# Designing a nanobody against a cupin β-strand surface

The site on this target, a cupin domain-containing protein from Alphaproteobacteria, is built mostly from β-strands, with greasy side chains mixed among charged ones. A binder has to cover the nonpolar surface without stripping water from a charge and leaving it unpartnered. All structures and binding outcomes here are computed, and none is measured.

Target sequence: MPKVSQRFDPQSVDWRHAIDASDPSFLIDYEYSLLGYDLETGRLDMMLRFGSNGGHCQRHRHIASTVTLVIEGEQHIDEIQPDGSIRSTVRKKGDYAFAEADALPHNERGGPDGGTVVLAISTPDGRLFEYFDADMNSVRILTIADYVDAWGSGSVPGALGQSRASAA

Starting nanobody: EVQLVESGGGLVQTGGSLRLSCTASGSISDFFFMGWYRQVPGTQYELVAGILSVGITFYEDSVKGRFTISRDNAKNTLYLQMNSLKPEDTGMYYCAGFSPLEGRMSWGQGTQVTVSS

Modelled complex:
Amino acid sequence: MPKVSQRFDPQSVDWRHAIDASDPSFLIDYEYSLLGYDLETGRLDMMLRFGSNGGHCQRHRHIASTVTLVIEGEQHIDEIQPDGSIRSTVRKKGDYAFAEADALPHNERGGPDGGTVVLAISTPDGRLFEYFDADMNSVRILTIADYVDAWGSGSVPGALGQSRASAA
Amino acid sequence: EVQLVESGGGLVQTGGSLRLSCTASGSISDFFFMGWYRQVPGTQYELVAGILSVGITFYEDSVKGRFTISRDNAKNTLYLQMNSLKPEDTGMYYCAGFSPLEGRMSWGQGTQVTVSS
Repeated sequence: MPKVSQRFDPQSVDWRHAIDASDPSFLIDYEYSLLGYDLETGRLDMMLRFGSNGGHCQRHRHIASTVTLVIEGEQHIDEIQPDGSIRSTVRKKGDYAFAEADALPHNERGGPDGGTVVLAISTPDGRLFEYFDADMNSVRILTIADYVDAWGSGSVPGALGQSRASAA
Repeated sequence: EVQLVESGGGLVQTGGSLRLSCTASGSISDFFFMGWYRQVPGTQYELVAGILSVGITFYEDSVKGRFTISRDNAKNTLYLQMNSLKPEDTGMYYCAGFSPLEGRMSWGQGTQVTVSS
């Protein structure tokens, strides 16, 4: 089972770092912490932490319904619309958002002082996120079990290859 | 729809203590998140303290070490123990909770806390 703190203290929570700096124009740089899960009911609770350097998550959409609560800093979100345009949203400390299942693809990053968010995810079939490459091809679907396995092995789930070659 | 009702506010001197309670009309075990927000008139709401269903608590920096959030699922009640109160803690305090079943945040009516110097 993941380590759970009775009082939030970012130095007492186990964090795993997801980073892919192979393309400076698309910096993947964030941390996650698995807070809890229930495979029978299809629940996963986790935290994400972003710095202030523009590092973001890999482009993905939420297959599962998700509640997001901002507990430190800001969450900056760029959502890709069906027509290819970008809708940008900023959520501040204390804001929450509910996203229904099958959300549009997005990236998220921290604000000027970073950002920490808590995710509560409900997914009856266990599927969480669908990840996309730069051309918007689906490359991977992650499940609760994938997150549990990655956490237990000390690795990072759902990342595209960490060593993508950059064009010279 | 779950109703939330706050109690325990009042007038207290600087350095004093208060315990706020928030009682729900239904089970709070279904809430992913419960918390206390506060507002001084003419300002935005500030998240003071929160607790997740998994038991993780978090606090606004200005209240850390002085305030303690807790919940009793058997009594459907959320608490905020407020110690070492300061005049800047004065405001209307609201209990809030989010249940995935309702798909929105539920809010109480608020309870006034006034800290005199």

Residues are numbered sequentially along each chain, with no antibody numbering scheme.

In the starting model, the binder's CDR1 puts F32 against target V67 and A120, and F33 against target L69. In CDR2, L52 rests on target V118, F58 meets target F8, L69 and I71, and T57 forms a backbone hydrogen bond with target F8. CDR3 covers target Y96 and F98, while framework E60 pairs with target K93.

Each design adds mutations to the template, meaning the best design so far.

## G55R

What G55R produces is weaker predicted binding. The glycine, in CDR2, only grazes target Q6, and the arginine variant has no reliable docked position. Glycine tolerates tight spaces and backbone angles that other residues resist, so the loop may need one of those properties. The starting design remains the template.

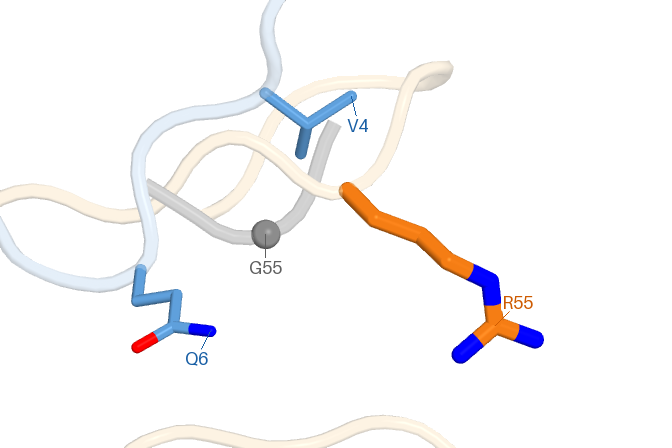
G55R near target V4 and Q6, with the old side chain gray, the new one orange and target residues blue. The close-ups each come from a single predicted structure, whose polar contacts are dashed; a bond that most other predictions lack is treated as absent in the text.

## L52V

The L52V variant's modelled grip on the target is looser than before. Leucine lies against target V118, but with valine the complex does not settle convincingly. Both are hydrophobic, so the likely issue is fit: valine is shorter and branches closer to the backbone. L52 stays.

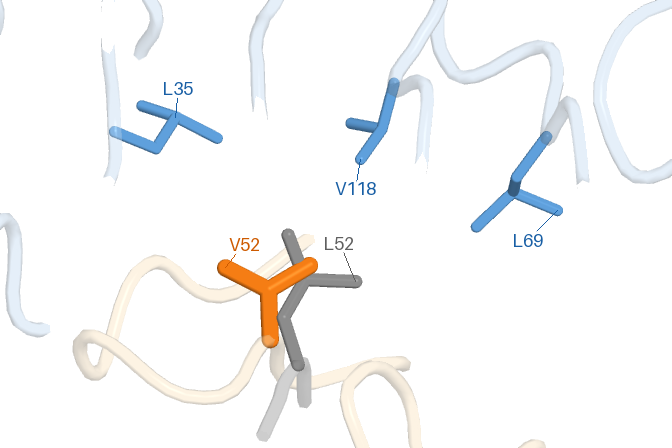
L52V with target L35, L69 and V118.

## F33Y, L52M and T57V

Together, F33Y, L52M and T57V are predicted to make the binder less potent than the template. The original residues contact target L69, V118 and the F8 backbone, respectively, and the variant has no dependable binding mode. With three contact positions changed at once, no single mutation can take the blame. None is kept.

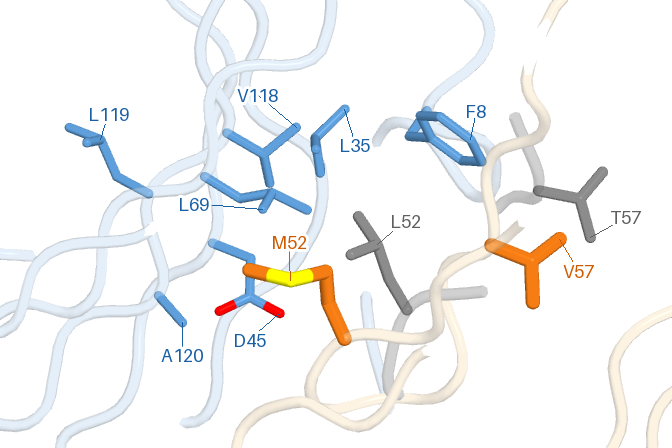
L52M and T57V amid target residues including F8, L69 and V118.

## G55P

G55P yields weaker computed binding. The glycine's faint touch on target Q6 seems too little to explain this, and the variant offers no trustworthy pose to inspect. Proline restricts the backbone and arginine adds bulk, so their shared result suggests that CDR2 benefits from glycine's small size or freedom. The template is unchanged.

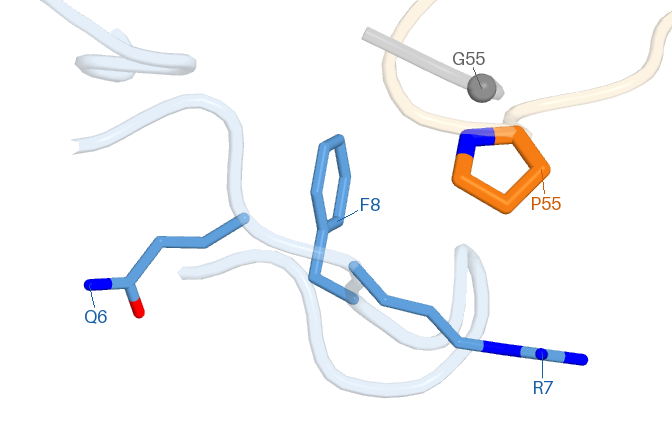
G55P beside target Q6, R7 and F8.

## T57S

With T57S, the predicted grip is about the same as before. Serine keeps the hydrogen bond to target F8, which makes sense because that bond joins two backbones. Threonine's extra methyl group apparently adds little in this pose, and the template keeps T57.

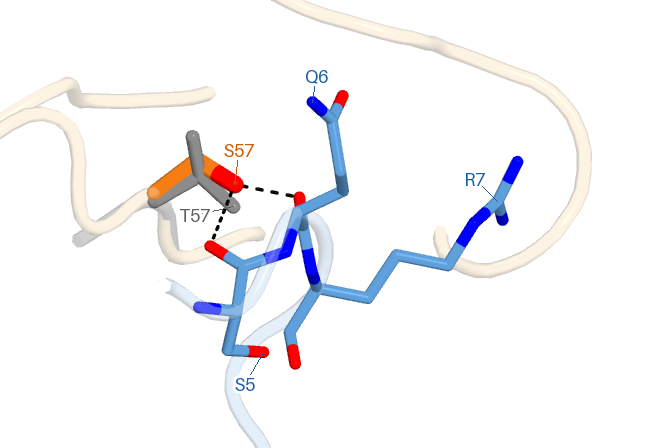
T57S near target S5, Q6 and R7, with the old binder laid onto the new pose.

## F32W, P100L and G103R

F32W, P100L and G103R together render the binder far more potent in the prediction. In CDR1, W32 retains phenylalanine's contacts with target V67 and A120, adds L69 and V118, and hydrogen-bonds to D45. Tryptophan suits such a mixed patch because its broad ring system covers nonpolar surface while its NH can serve a carboxylate.

In CDR3, P100 has no lasting contact, whereas L100 sits on target V67 and A120. G103 only skims target F98, whereas R103 lies against it and forms a salt bridge with target E100.

The binder also shifts, losing the contacts of T57 and F58 with target F8, and the one between binder F98 and target F98. This comparison cannot divide the credit among the mutations. All three enter the template.

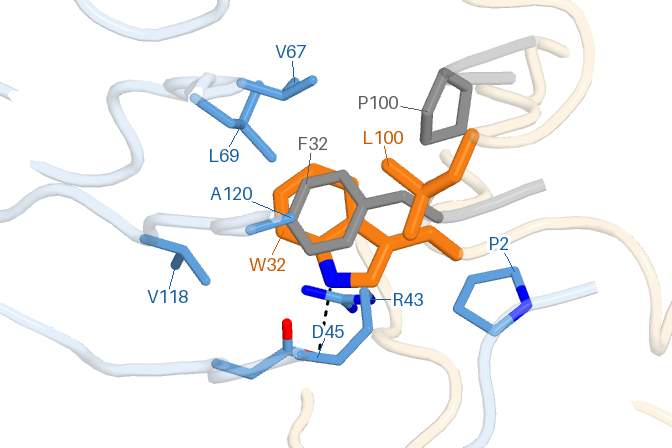
F32W and P100L with target residues including D45, V67, L69, V118 and A120.

## F33Y, G55T and Y59I

What F33Y, G55T and Y59I produce is much weaker predicted binding. In the template, F33 leans on target L69, while CDR2 residues G55 and Y59 just brush target P10 and K93. The variant cannot be placed with confidence. Losing the glycine is a plausible contributor, given the earlier single mutations, but either of the others could matter too. All are discarded.

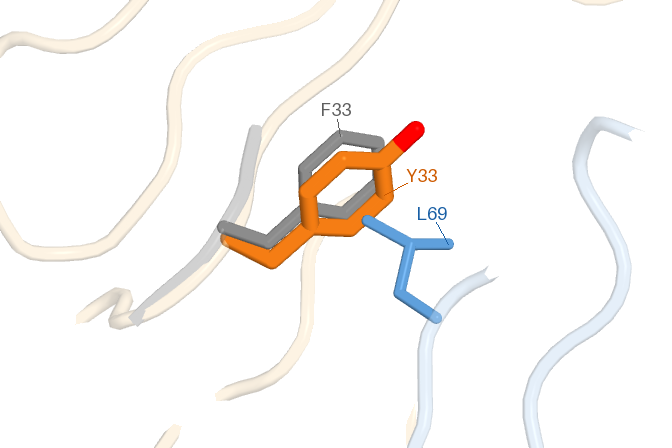
F33Y beside target L69, with the variant laid onto the earlier design's pose.

## F33P

The F33P variant's computed hold is far looser than the template's, and no credible pose emerges. Proline removes the aromatic ring that covers target L69. It also constrains the backbone immediately beside binder W32, so lost packing and a distorted CDR1 are both reasonable explanations. F33 stays.

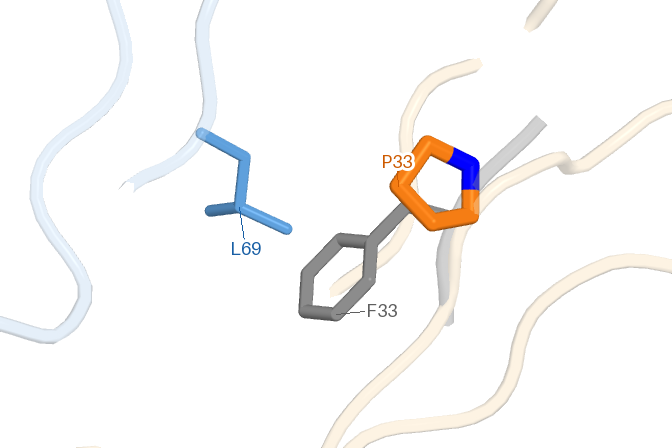
F33P and target L69, with the variant laid onto the earlier design's pose.

## I56E

I56E is expected to leave the binder about as potent as the template. This CDR2 isoleucine contacts target L35, while glutamate instead touches target V13 and forms a salt bridge with R7. The new ion pair may only repay the lost hydrophobic contact and the cost of taking water away from the charges. The mutation is not adopted.

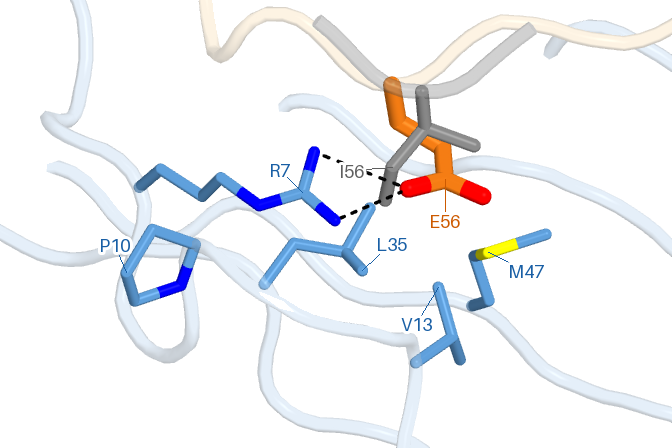
I56E with target R7, P10, V13, L35 and M47.

## L52A

L52A produces much weaker modelled binding, with no well-defined complex. Alanine's lone methyl group probably cannot fill the space leucine occupies against target V118. That agrees with the valine result, and the template keeps its leucine.

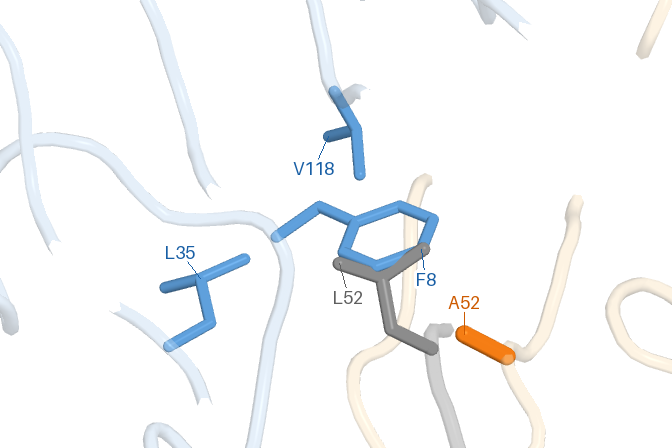
L52A with target F8, L35 and V118.

## T57I

The T57I variant's predicted grip is tighter than before. Since the binder's shift, position 57 has had no persistent target contact, and isoleucine makes none either. The contacts therefore do not explain the gain, although an effect on the shape of CDR2 is conceivable. T57I joins the template.

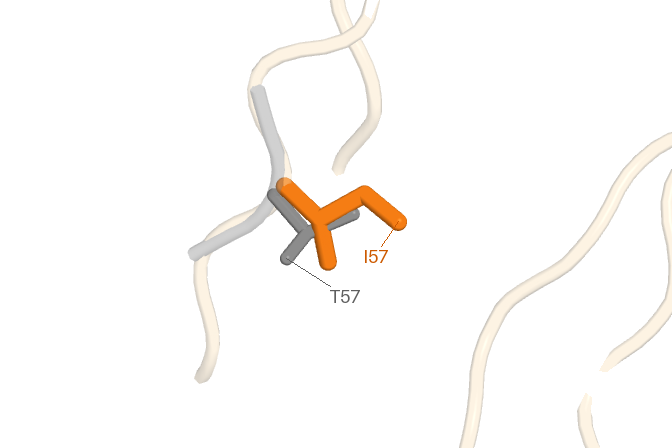
T57I, with no target residue close enough to be drawn.

## W32F

Reverting with W32F makes the binder far less potent, according to the prediction. Phenylalanine still reaches target V67, V118 and A120, but loses L69 and cannot hydrogen-bond to D45. Binder L100 also loses target A120. New contacts from binder I57 to target Q6 and R7, and from binder F58 to target L69, do not compensate.

This isolates one member of the earlier triple mutation and shows that tryptophan matters in this template, though it does not separate ring size from hydrogen bonding. W32 stays.

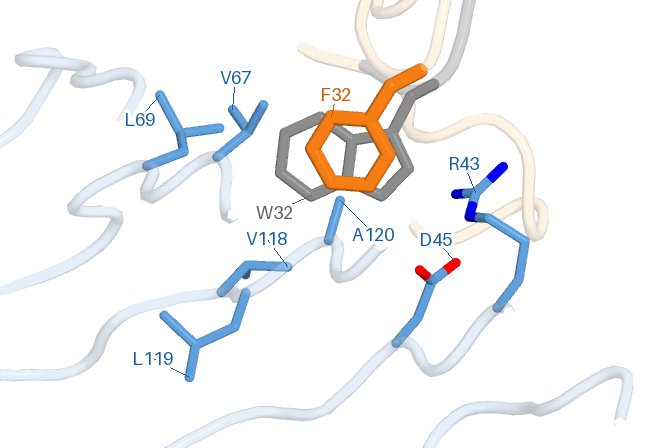
W32F among target residues including D45, V67, L69, V118 and A120.

## S53H, V54L and R103L

The combination of S53H, V54L and R103L gives much weaker predicted binding. In CDR2, S53 hardly meets target D45, whereas H53 presses against target R43 and A120. V54 contacts target L35, while L54 moves to target G36, Y37, R43 and D45. In CDR3, L103 keeps target F98 but cannot form the salt bridge to E100.

The binder shifts, so its framework L47 leaves target G94 and its L100 leaves target V67 and A120. The larger CDR2 side chains may displace it, or the missing ion pair may be responsible. The effects cannot be separated, and the template stands.

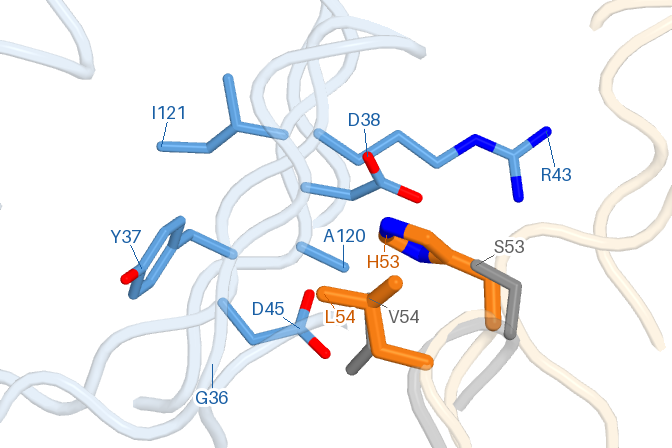
V54L and S53H near target Y37, R43, D45 and A120, with the old binder laid onto the new pose.

## D30M

The D30M variant's modelled grip is essentially no tighter or looser than before. Neither side chain at this CDR1 position keeps contact with the target, so the added hydrophobic group presumably has nothing to cover. D30 is retained.

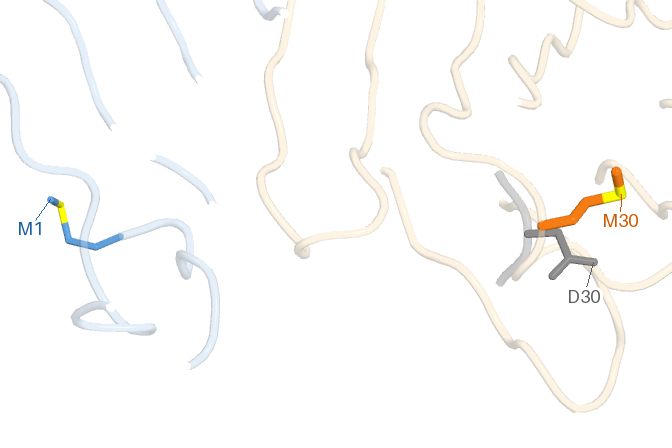
D30M near target M1.

## I56Y

I56Y is predicted to render the binder more potent than the template. Here isoleucine contacts target V13 and L35, while tyrosine keeps V13 and exchanges L35 for M47. Aromatic rings often sit well against methionine, which may explain why this exchange pays off where glutamate's salt bridge only breaks even. I56Y is carried forward.

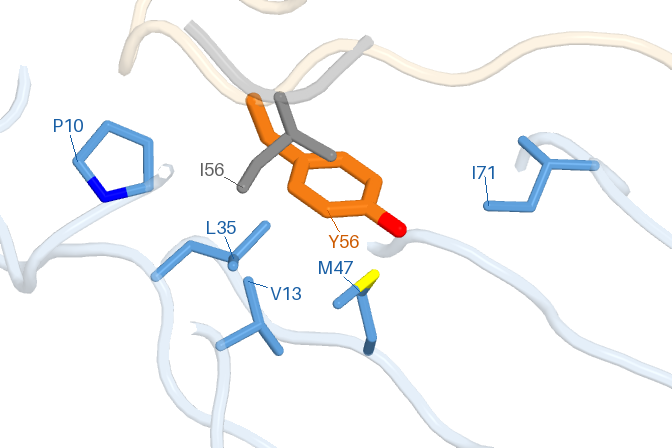
I56Y with target P10, V13, L35, M47 and I71.

## W32Y, L52F and R103Y

What W32Y, L52F and R103Y produce is far weaker computed binding, without a reliable pose. They replace the tryptophan that spans target D45 and its nonpolar neighbors, the leucine on target V118, and the arginine paired with target E100. Any of these losses could contribute, and none of the mutations is kept.

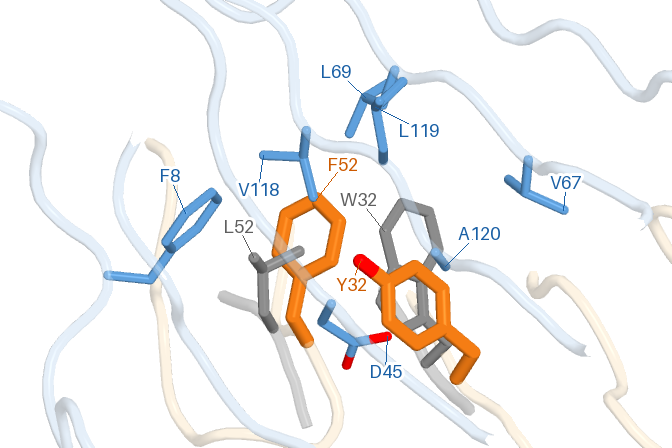
W32Y and L52F with target residues including D45, V67, L69 and V118.

## L52W

With L52W, the predicted hold is much looser than the template's. Leucine's contact with target V118 gives way to a complex too uncertain to interpret. Tryptophan is probably too bulky, and since smaller residues also fare worse, the position appears to need a close match in shape. L52 stays.

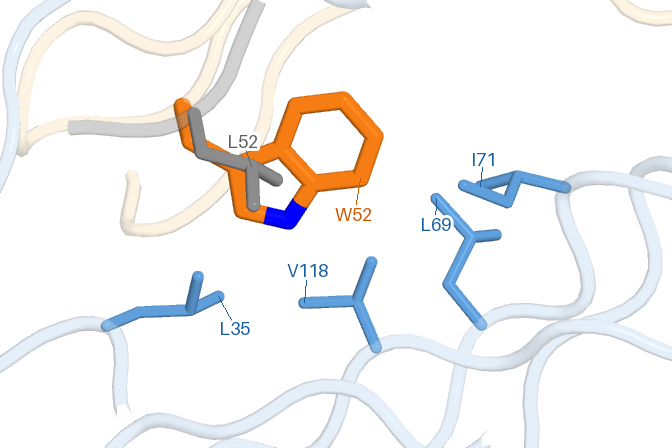
L52W with target L35, L69, I71 and V118.

## The resulting nanobody

The best design carries F32W, I56Y, T57I, P100L and G103R. It is predicted to bind far better than the start, with a confidently modelled interface.

Final sequence: EVQLVESGGGLVQTGGSLRLSCTASGSISDFWFMGWYRQVPGTQYELVAGILSVGYIFYEDSVKGRFTISRDNAKNTLYLQMNSLKPEDTGMYYCAGFSLLERRMSWGQGTQVTVSS

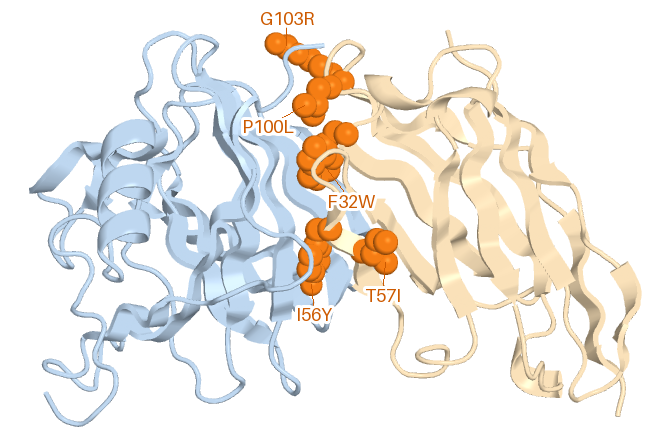
The whole final complex, with the target pale blue, the binder pale orange and side chains that differ from the start as orange spheres.

## What this target wants

The predictions favor well-fitted hydrophobic cover over target V67, L69, V118 and A120. The clearest preferences are tryptophan at binder position 32, which also hydrogen-bonds to target D45, and leucine at 52, against target V118. Phenylalanine at 33 covers target L69, though only proline is tested there in isolation.

Around that core, the models favor tyrosine at binder position 56, against target V13 and M47, and isoleucine at 57, for reasons the contacts do not reveal. Binder L100 extends the nonpolar cover, and binder R103 combines contact with target F98 and a salt bridge to E100, but neither is tested alone. The same caution applies to binder F98 and M105 on target Y96, and to binder E60 on target K93.

The predictions argue against resizing binder L52, replacing G55, shrinking W32 or putting proline at 33. They also give no reason to trade a hydrophobic contact for a salt bridge at 56, or to add a greasy side chain at 30.